# Nanobody substitutions at a helical site on a YlbF family regulator

A phenylalanine sits beside a tyrosine on one helix of the target, the YlbF family regulator from Halanaerobium, presenting an aromatic surface in a site rich in glutamate and glutamine. The binder is a 125-residue nanobody. All structures and binding effects described here are inferred by computation rather than observed in experiments.

Target sequence: MSKISEKAQELGQLLINSEEYLKMEKAEESLENDEKAVEMLNNFEEKQQEFANDRSNQELRTELQSLQKEMLKNDKINNYFQTQQQFGKLMDTINHEISHILNPDQGCCSSDEGCCS

Starting binder sequence: QVQLQESGGGLVQPGGSLRLSCAASGLTVRIDQMGWFRQAPGKEREFVAMIDLGYGKADYADSVKGRFTISRDNGKNTVYLQMDSLKPEDTAVYYCAAIVRFIRRRGLNFSIWSWGQGTQVTVSS

Here is the predicted structure of the unmutated complex.
Amino acid sequence: MSKISEKAQELGQLLINSEEYLKMEKAEESLENDEKAVEMLNNFEEKQQEFANDRSNQELRTELQSLQKEMLKNDKINNYFQTQQQFGKLMDTINHEISHILNPDQGCCSSDEGCCS
Amino acid sequence: QVQLQESGGGLVQPGGSLRLSCAASGLTVRIDQMGWFRQAPGKEREFVAMIDLGYGKADYADSVKGRFTISRDNGKNTVYLQMDSLKPEDTAVYYCAAIVRFIRRRGLNFSIWSWGQGTQVTVSS
């Protein structure tokens, strides 16, 4: 096993023990045990595939809009999305650190004088 | 949730051009597709253009084919809509949209649509 692979596994262990990951795992488990919430998600996915094949269909678009609105009122689905966002911010930080090392001259300067956004 | 920030809207004369941009932030999950929908006063929100962020395949509504071009910024979650030969019928609030997929430990990926707040495009003499 390469040294790069060893470090990746070490990082993975830190990630699965992080507060962000554990909250996301708990939210996913709670969601998966709610048959109604899972059915809402599956129904939405089916309608999304139909819409992807017929994007001009206003009835499908309206139906998707209504289904997603209903899904986001569900506490378990909403909590799941919130924990995914938290974990993703952690992943974004990690990806940023790696990208900065690989491409140190890319993106933002350390100065506020017109070259950073 | 993924946050989408539109820019580039405005007032333009018929035949003119505008370029809309949309940047996604809060990238914790995979964005599979990004694109644009529009809503004219008193009408339903309608599809304009969508691009696959992986392979770059673009799809357009018939009403804008040949006049609008969707593109992406390489390696970023930013898309652009170049709108040429604008007509009064193109007047609408333009919304950026993204299909966001969530990582799961087991089973099927779930997705949702994320929407921006919209930017007004007005085509009028």

Numbering is sequential along each chain rather than by antibody convention, and residues belong to the binder unless marked as the target's. In the starting design, the first running best, CDR3 residues F102 and I112 rest against that phenylalanine, target F81, while the framework meets target F51, R55 and R61.

(1) G26->S with L27->M merits a look, because it is predicted not to move binding. Both CDR1 positions only graze target D92, before and after, so the added hydroxyl and the more flexible side chain appear to have little to act on. Neither is kept.

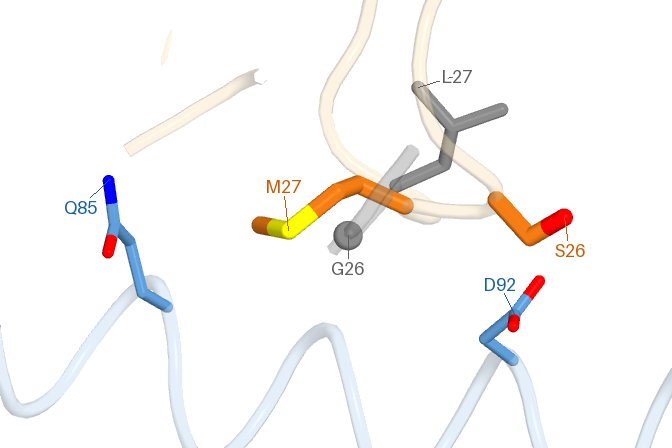
G26->S and L27->M near target Q85 and D92, with old side chains gray, new ones orange and target residues blue. The close-ups each come from a single predicted structure, whose polar contacts are dashed; the text goes by what most predictions agree on, which may be fewer bonds.

(2) G26->S with D59->S makes predicted binding essentially no different, and the pair is dropped. S26 has no lasting contact, and serine at CDR2 position 59 gives up the salt bridge to target R55. The bridges from E44 to target R61 and from R101 to target E45 also disappear, suggesting that these charge pairs contribute little overall.

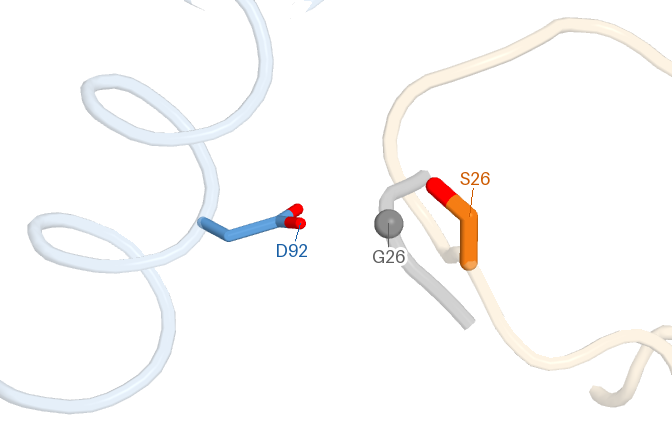
G26->S near target D92.

(3) F102->V with S111->K yields a binder expected to grip the target less firmly than the running best, and is set aside. In CDR3, F102 lies against target Y80, F81 and Q84, and S111 hydrogen-bonds to target E45 and Q48. The mutant cannot be placed reliably, so lost aromatic surface and crowding by lysine are only possible explanations.

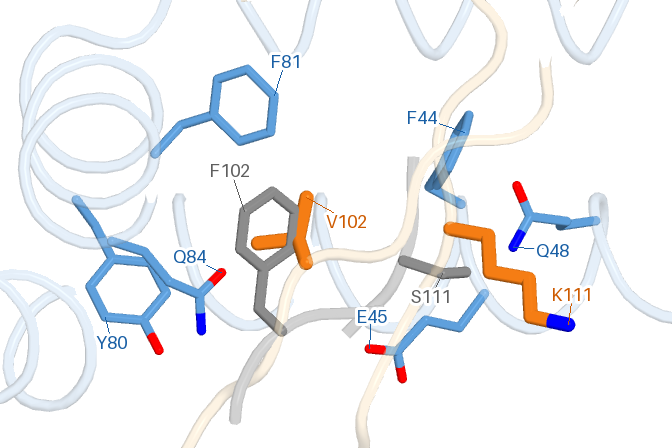
F102->V and S111->K with target F44, E45, Q48, Y80, F81 and Q84.

(4) D59->E with I112->V is worth a look, because it leaves modelled binding about level. Glutamate preserves the salt bridge to target R55. In CDR3, valine stays against target Q68 and exchanges target F81 for L72, plausibly an even trade of nonpolar surface. The starting design stands.

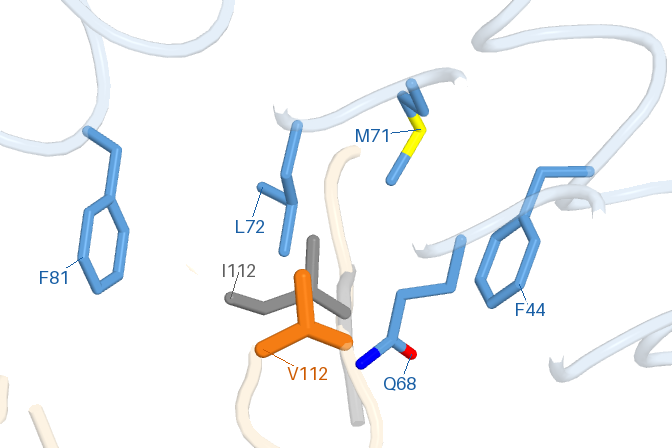
I112->V among target F44, Q68, M71, L72 and F81.

(5) V29->S with I103->S makes predicted binding stronger, and this mutant becomes the running best. Position 29 in CDR1 moves its glancing contact from target Q84 to D92, and the backbone hydrogen bond of CDR3 position 103 switches from target Q84 to Y80. Nearby, L27 settles against target Q85 and R30 bonds to target Q84, while T28 leaves target G88. Small polar side chains may let the loops seat better, though neither serine can be credited alone.

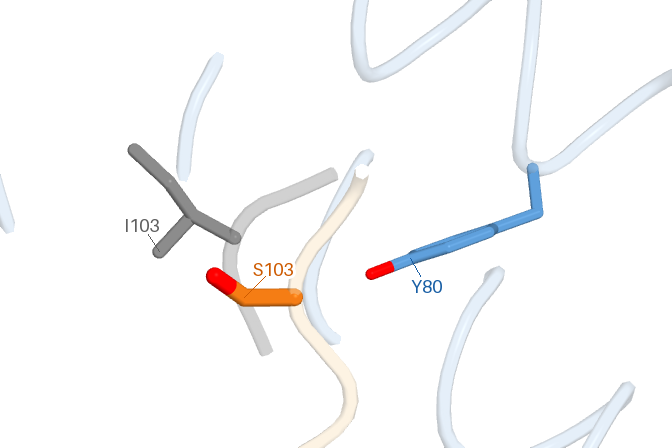
I103->S beside target Y80.

(6) R106->N with S111->I yields a binder predicted to hold less firmly than the running best, and is discarded. CDR3 position 106 loses its contact with target E32. Where S111 hydrogen-bonds to target E45 and Q48, isoleucine offers only a backbone bond to the latter, and the binder shifts. Either added bulk at 111 or lost positive charge near an acidic surface could be responsible.

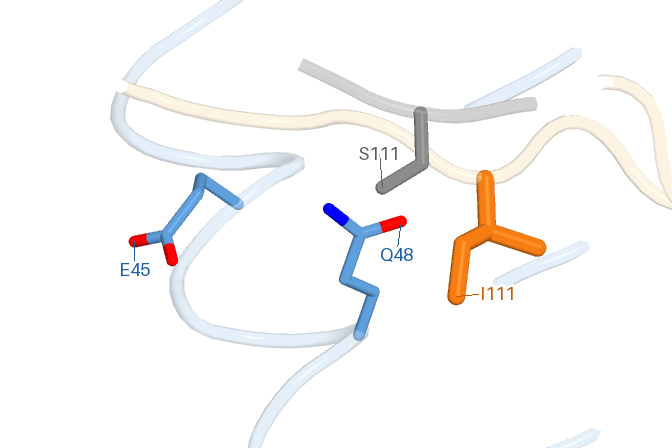
S111->I beside target E45 and Q48.

(7) S111->V with I112->R deserves attention, because it is computed to impair binding severely. The substitutions remove the hydroxyl serving target E45 and Q48 and put a charge where isoleucine meets target Q68 and F81. Burying arginine there would probably be costly, but no dependable arrangement of the complex emerges to confirm this. Neither is kept.

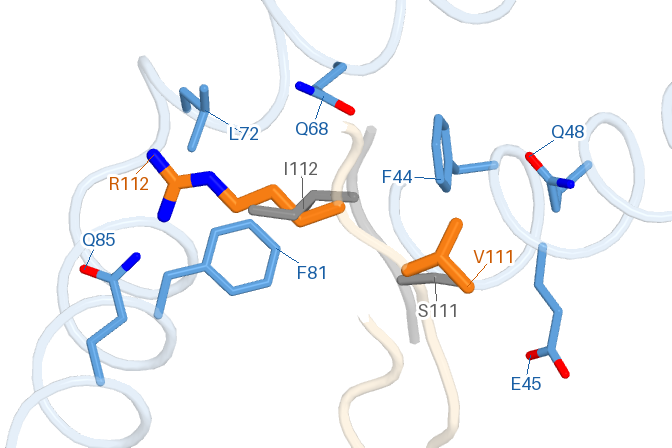
S111->V and I112->R with target F44, E45, Q48, Q68, L72 and F81.

(8) R30->W with I112->F makes little difference to expected binding, and the running best stands. Tryptophan in CDR1 trades a hydrogen bond to target Q84 for packing against target F87, G88 and M91. F112 keeps the neighbours of isoleucine and adds target L72. Hydrogen bonds lost from S103 to target Y80 and from S111 to target Q48 may offset the extra packing.

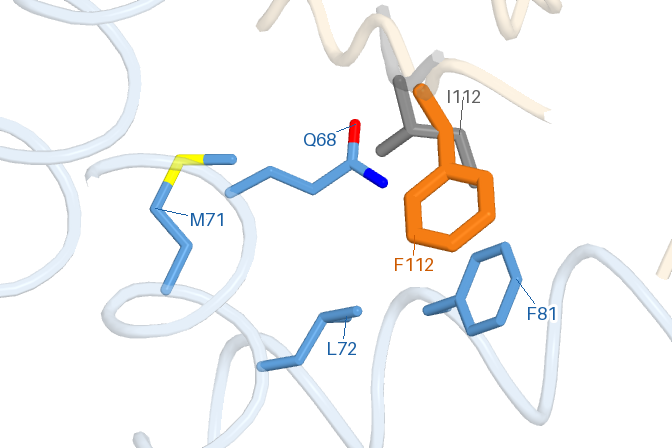
I112->F among target Q68, M71, L72 and F81.

(9) F110->I with I112->L yields a binder predicted to grip more firmly than the running best, and both are carried forward. CDR3 position 110 retains target L41 and E45 but leaves target Y80 for F44 and F81. L112 also reaches target F44 while holding target Q68 and F81. The binder repositions, gaining a hydrogen bond from R104 to target N42 and shedding some framework contacts. Together, the aliphatic side chains seem to fit the target's phenylalanines more closely.

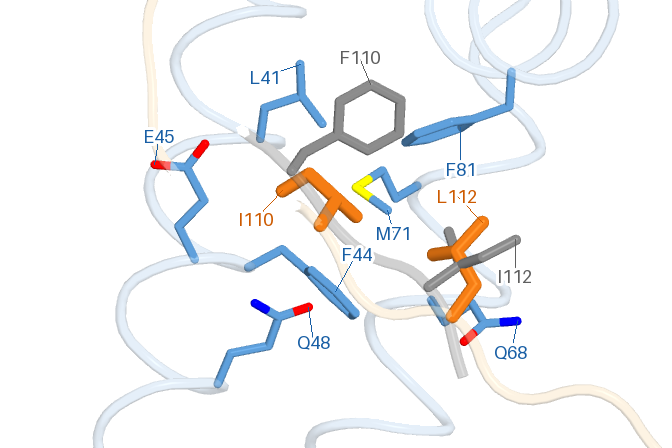
F110->I and I112->L with target L41, F44, E45, Q68 and F81.

(10) R30->M with F102->Y is worth examining, because it is predicted to improve binding. Position 30 is now peripheral, brushing target G88 as arginine and target Q85 as methionine. Tyrosine preserves the ring's packing against target F81, Q84 and Q85 and adds a hydrogen bond to target Q85. Its hydroxyl suits a glutamine-lined surface and is a plausible source of the gain, although it is not tested alone. This mutant becomes the running best.

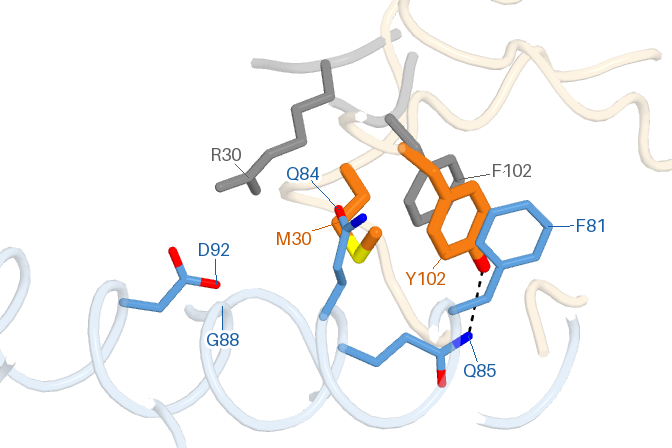
F102->Y and R30->M with target F81, Q84, Q85, G88 and D92.

(11) N109->P with I110->V makes computed binding much the same, and is not adopted. Proline, which has no amide hydrogen, loses the backbone bond from CDR3 position 109 to target Q48. Valine still meets target L41, F44 and F81. Positions 104, 108 and 110 lose interactions with target E45 while S111 gains one, so the retained hydrophobic packing may be enough to absorb the rearrangement.

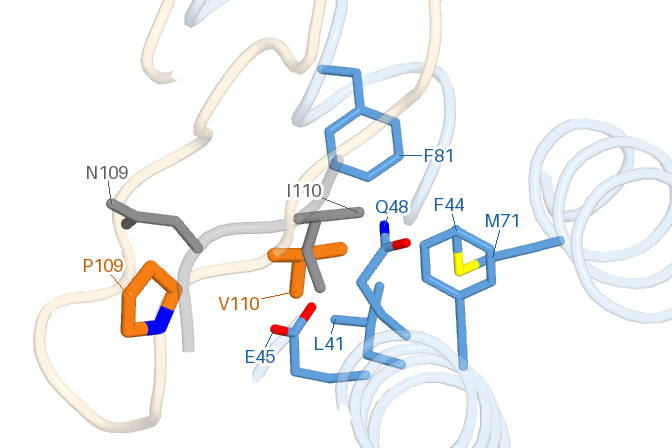
I110->V and N109->P with target L41, F44, E45, Q48 and F81.

(12) G26->S with G107->L yields a binder modelled to grip far less firmly than the running best, and is rejected. S26 gains only a faint contact with target D92. In CDR3, position 107 loses its light touch on target E45, and L108 comes away from target E45 and Q49. Since G26->S is tolerated in earlier mutants, the likelier cause is that the loop needs glycine's flexibility or small size.

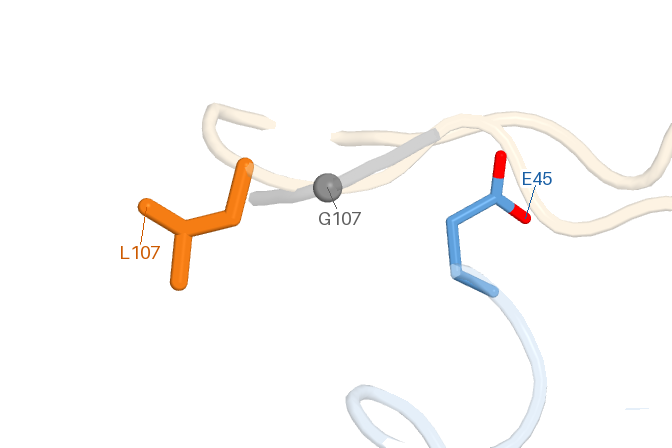
G107->L near target E45.

(13) R104->N with G107->Y merits a look, because it is expected to impair binding. R104 in CDR3 forms salt bridges with target E32 and E45, lies along target L41 and bonds to target N42. The shorter, neutral asparagine meets target E28 and Y80 instead. Y107 finds no stable partner, and L108 again leaves target E45. Lost charge and lost glycine may both contribute, and neither substitution is kept.

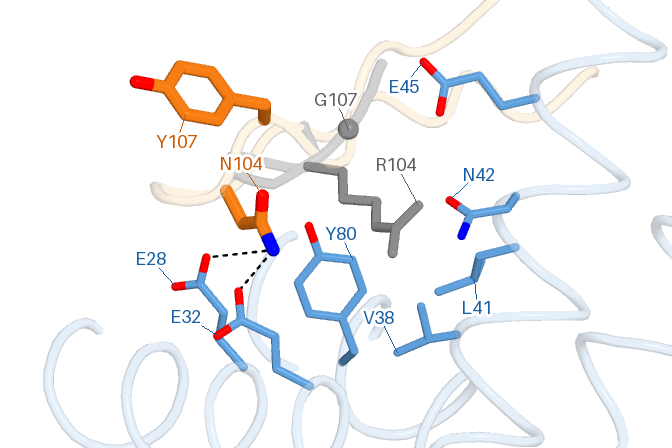
R104->N and G107->Y with target E28, E32, L41, N42, E45 and Y80.

(14) Y102->W with L108->Y makes predicted binding much weaker, leaving the running best in place. Tryptophan stays against target Q84 and Q85 but loses target F81 and the hydrogen bond to target Q85. CDR3 position 108 moves from target E45 and Q49 to target L41, while R104 abandons target L41 and N42 for E28 and Y80. The larger rings appear to push the loop out of its seat.

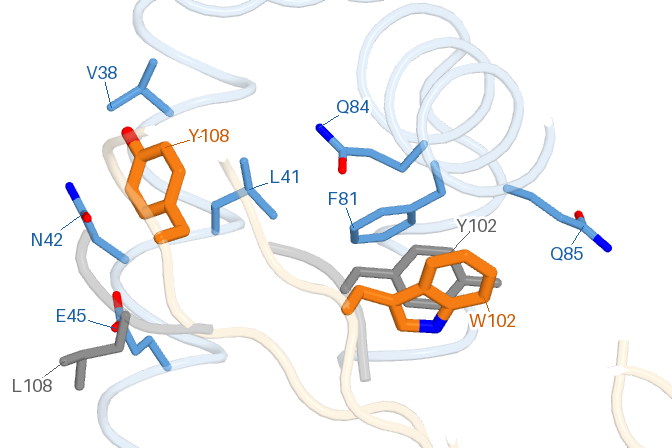
Y102->W and L108->Y with target L41, N42, E45, F81, Q84 and Q85.

(15) Y102->P with R104->I yields a binder expected to hold far less firmly than the running best, and is discarded. Proline touches target F81 and makes a backbone bond to target Q84, but loses target Q85. Isoleucine lies against target F87, away from the arginine's acidic partners, and S103 loses its backbone bonds to target Y80 and Q84. This suggests a broad rearrangement of CDR3.

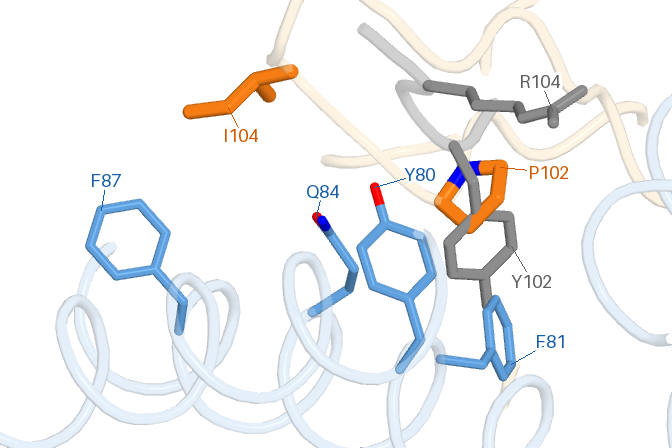
R104->I and Y102->P with target Y80, F81, Q84 and F87, the old binder overlaid on the new pose.

(16) R105->N with I110->Y deserves attention, because it is predicted to weaken binding. Asparagine in CDR3 replaces salt bridges to target E25 and E28 with a backbone bond to the latter. Tyrosine keeps target L41 and F81 but leaves target F44 and E45 for Y80 and N42, while R104 loses its hold on target L41 and N42. Reduced charge pairing and crowding by the ring are both plausible causes. The pair is dropped.

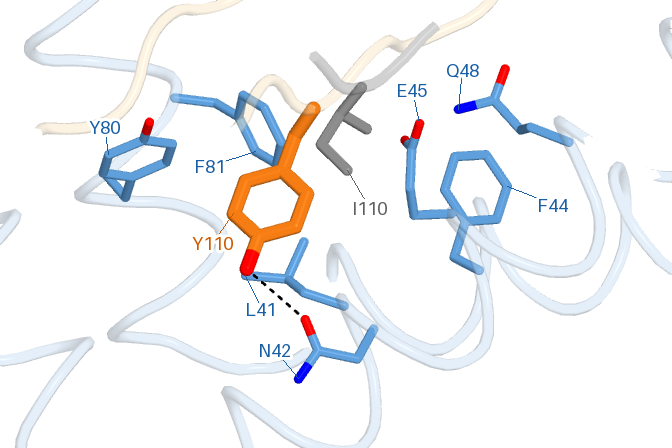
I110->Y among target L41, N42, F44, E45, Y80 and F81.

(17) G26->K with L108->M makes no appreciable difference to modelled binding, and neither is retained. Position 26 has no persistent partner as either residue. Methionine reproduces leucine's backbone bond to target E45 and its packing against target E45 and Q49, as might be expected of a similarly sized nonpolar side chain.

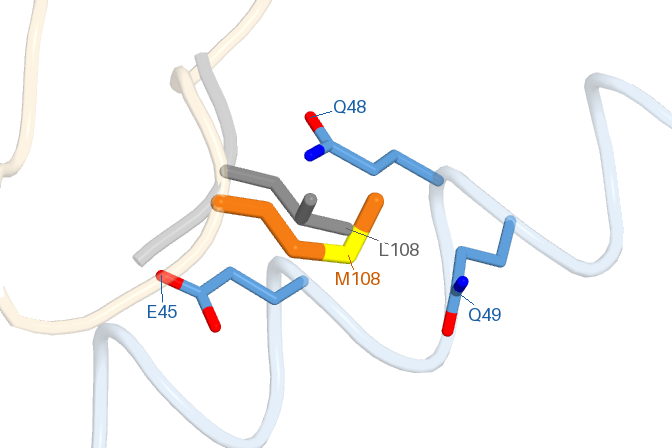
L108->M beside target E45, Q48 and Q49.

(18) L27->F with R106->I yields a binder computed to grip much less firmly than the running best, and is not kept. Phenylalanine adds target K89 to the existing contact with target Q85, and isoleucine adds target E28 while staying against target E32. These local gains do not explain the result. The cost may be indirect, since R104 loses its salt bridges to target E32 and E45 and its bond to target N42.

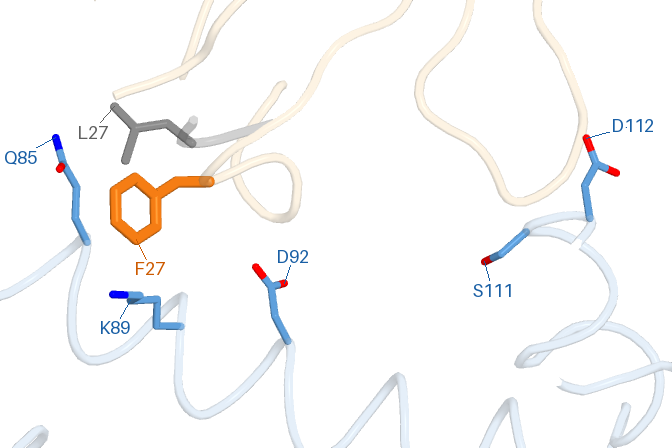
L27->F with target residues Q85, K89, D92, S111 and D112.

The overall best is mutant 10, carrying V29->S, R30->M, F102->Y, I103->S, F110->I and I112->L. It is predicted to bind far better than the starting design, with moderate confidence in the modelled interface.

Final binder sequence: QVQLQESGGGLVQPGGSLRLSCAASGLTSMIDQMGWFRQAPGKEREFVAMIDLGYGKADYADSVKGRFTISRDNGKNTVYLQMDSLKPEDTAVYYCAAIVRYSRRRGLNISLWSWGQGTQVTVSS

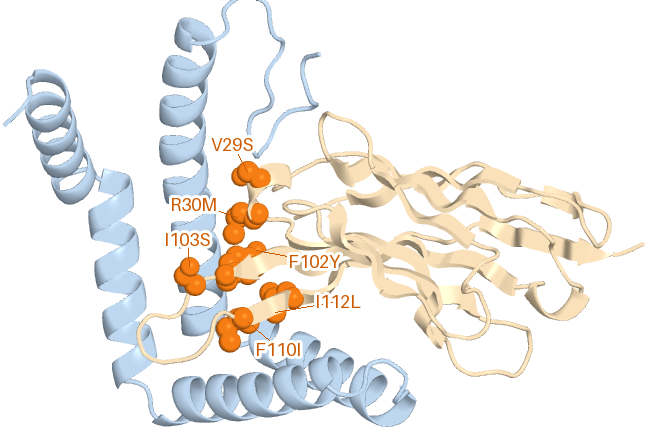
The whole final complex, with the target pale blue, the binder pale orange and side chains that differ from the start as orange spheres.

The predictions favor an interface carried by CDR3, although paired substitutions make each positional preference an inference. Against target L41, F44 and F81, they favor aliphatic side chains, with isoleucine or valine at 110 and leucine at 112, where other nonpolar residues are also tolerated. Tyrosine at 102 suits target F81, Q84 and Q85 by combining a ring with a hydrogen bond. Arginines at 104 to 106 complement target E25, E28, E32 and E45, and displacement of R104 from target N42 repeatedly accompanies weaker predicted binding.

Around these contacts, the predictions favor serine at 29, 103 and 111, glycine at 107, and leucine or methionine at 108, while positions 26 and 59 seem to matter little. They disfavor designs that remove the arginines at 104 to 106, enlarge 107 or 111, place a charge at 112, put tyrosine at 108 or 110, or replace the ring at 102 with valine, proline or tryptophan.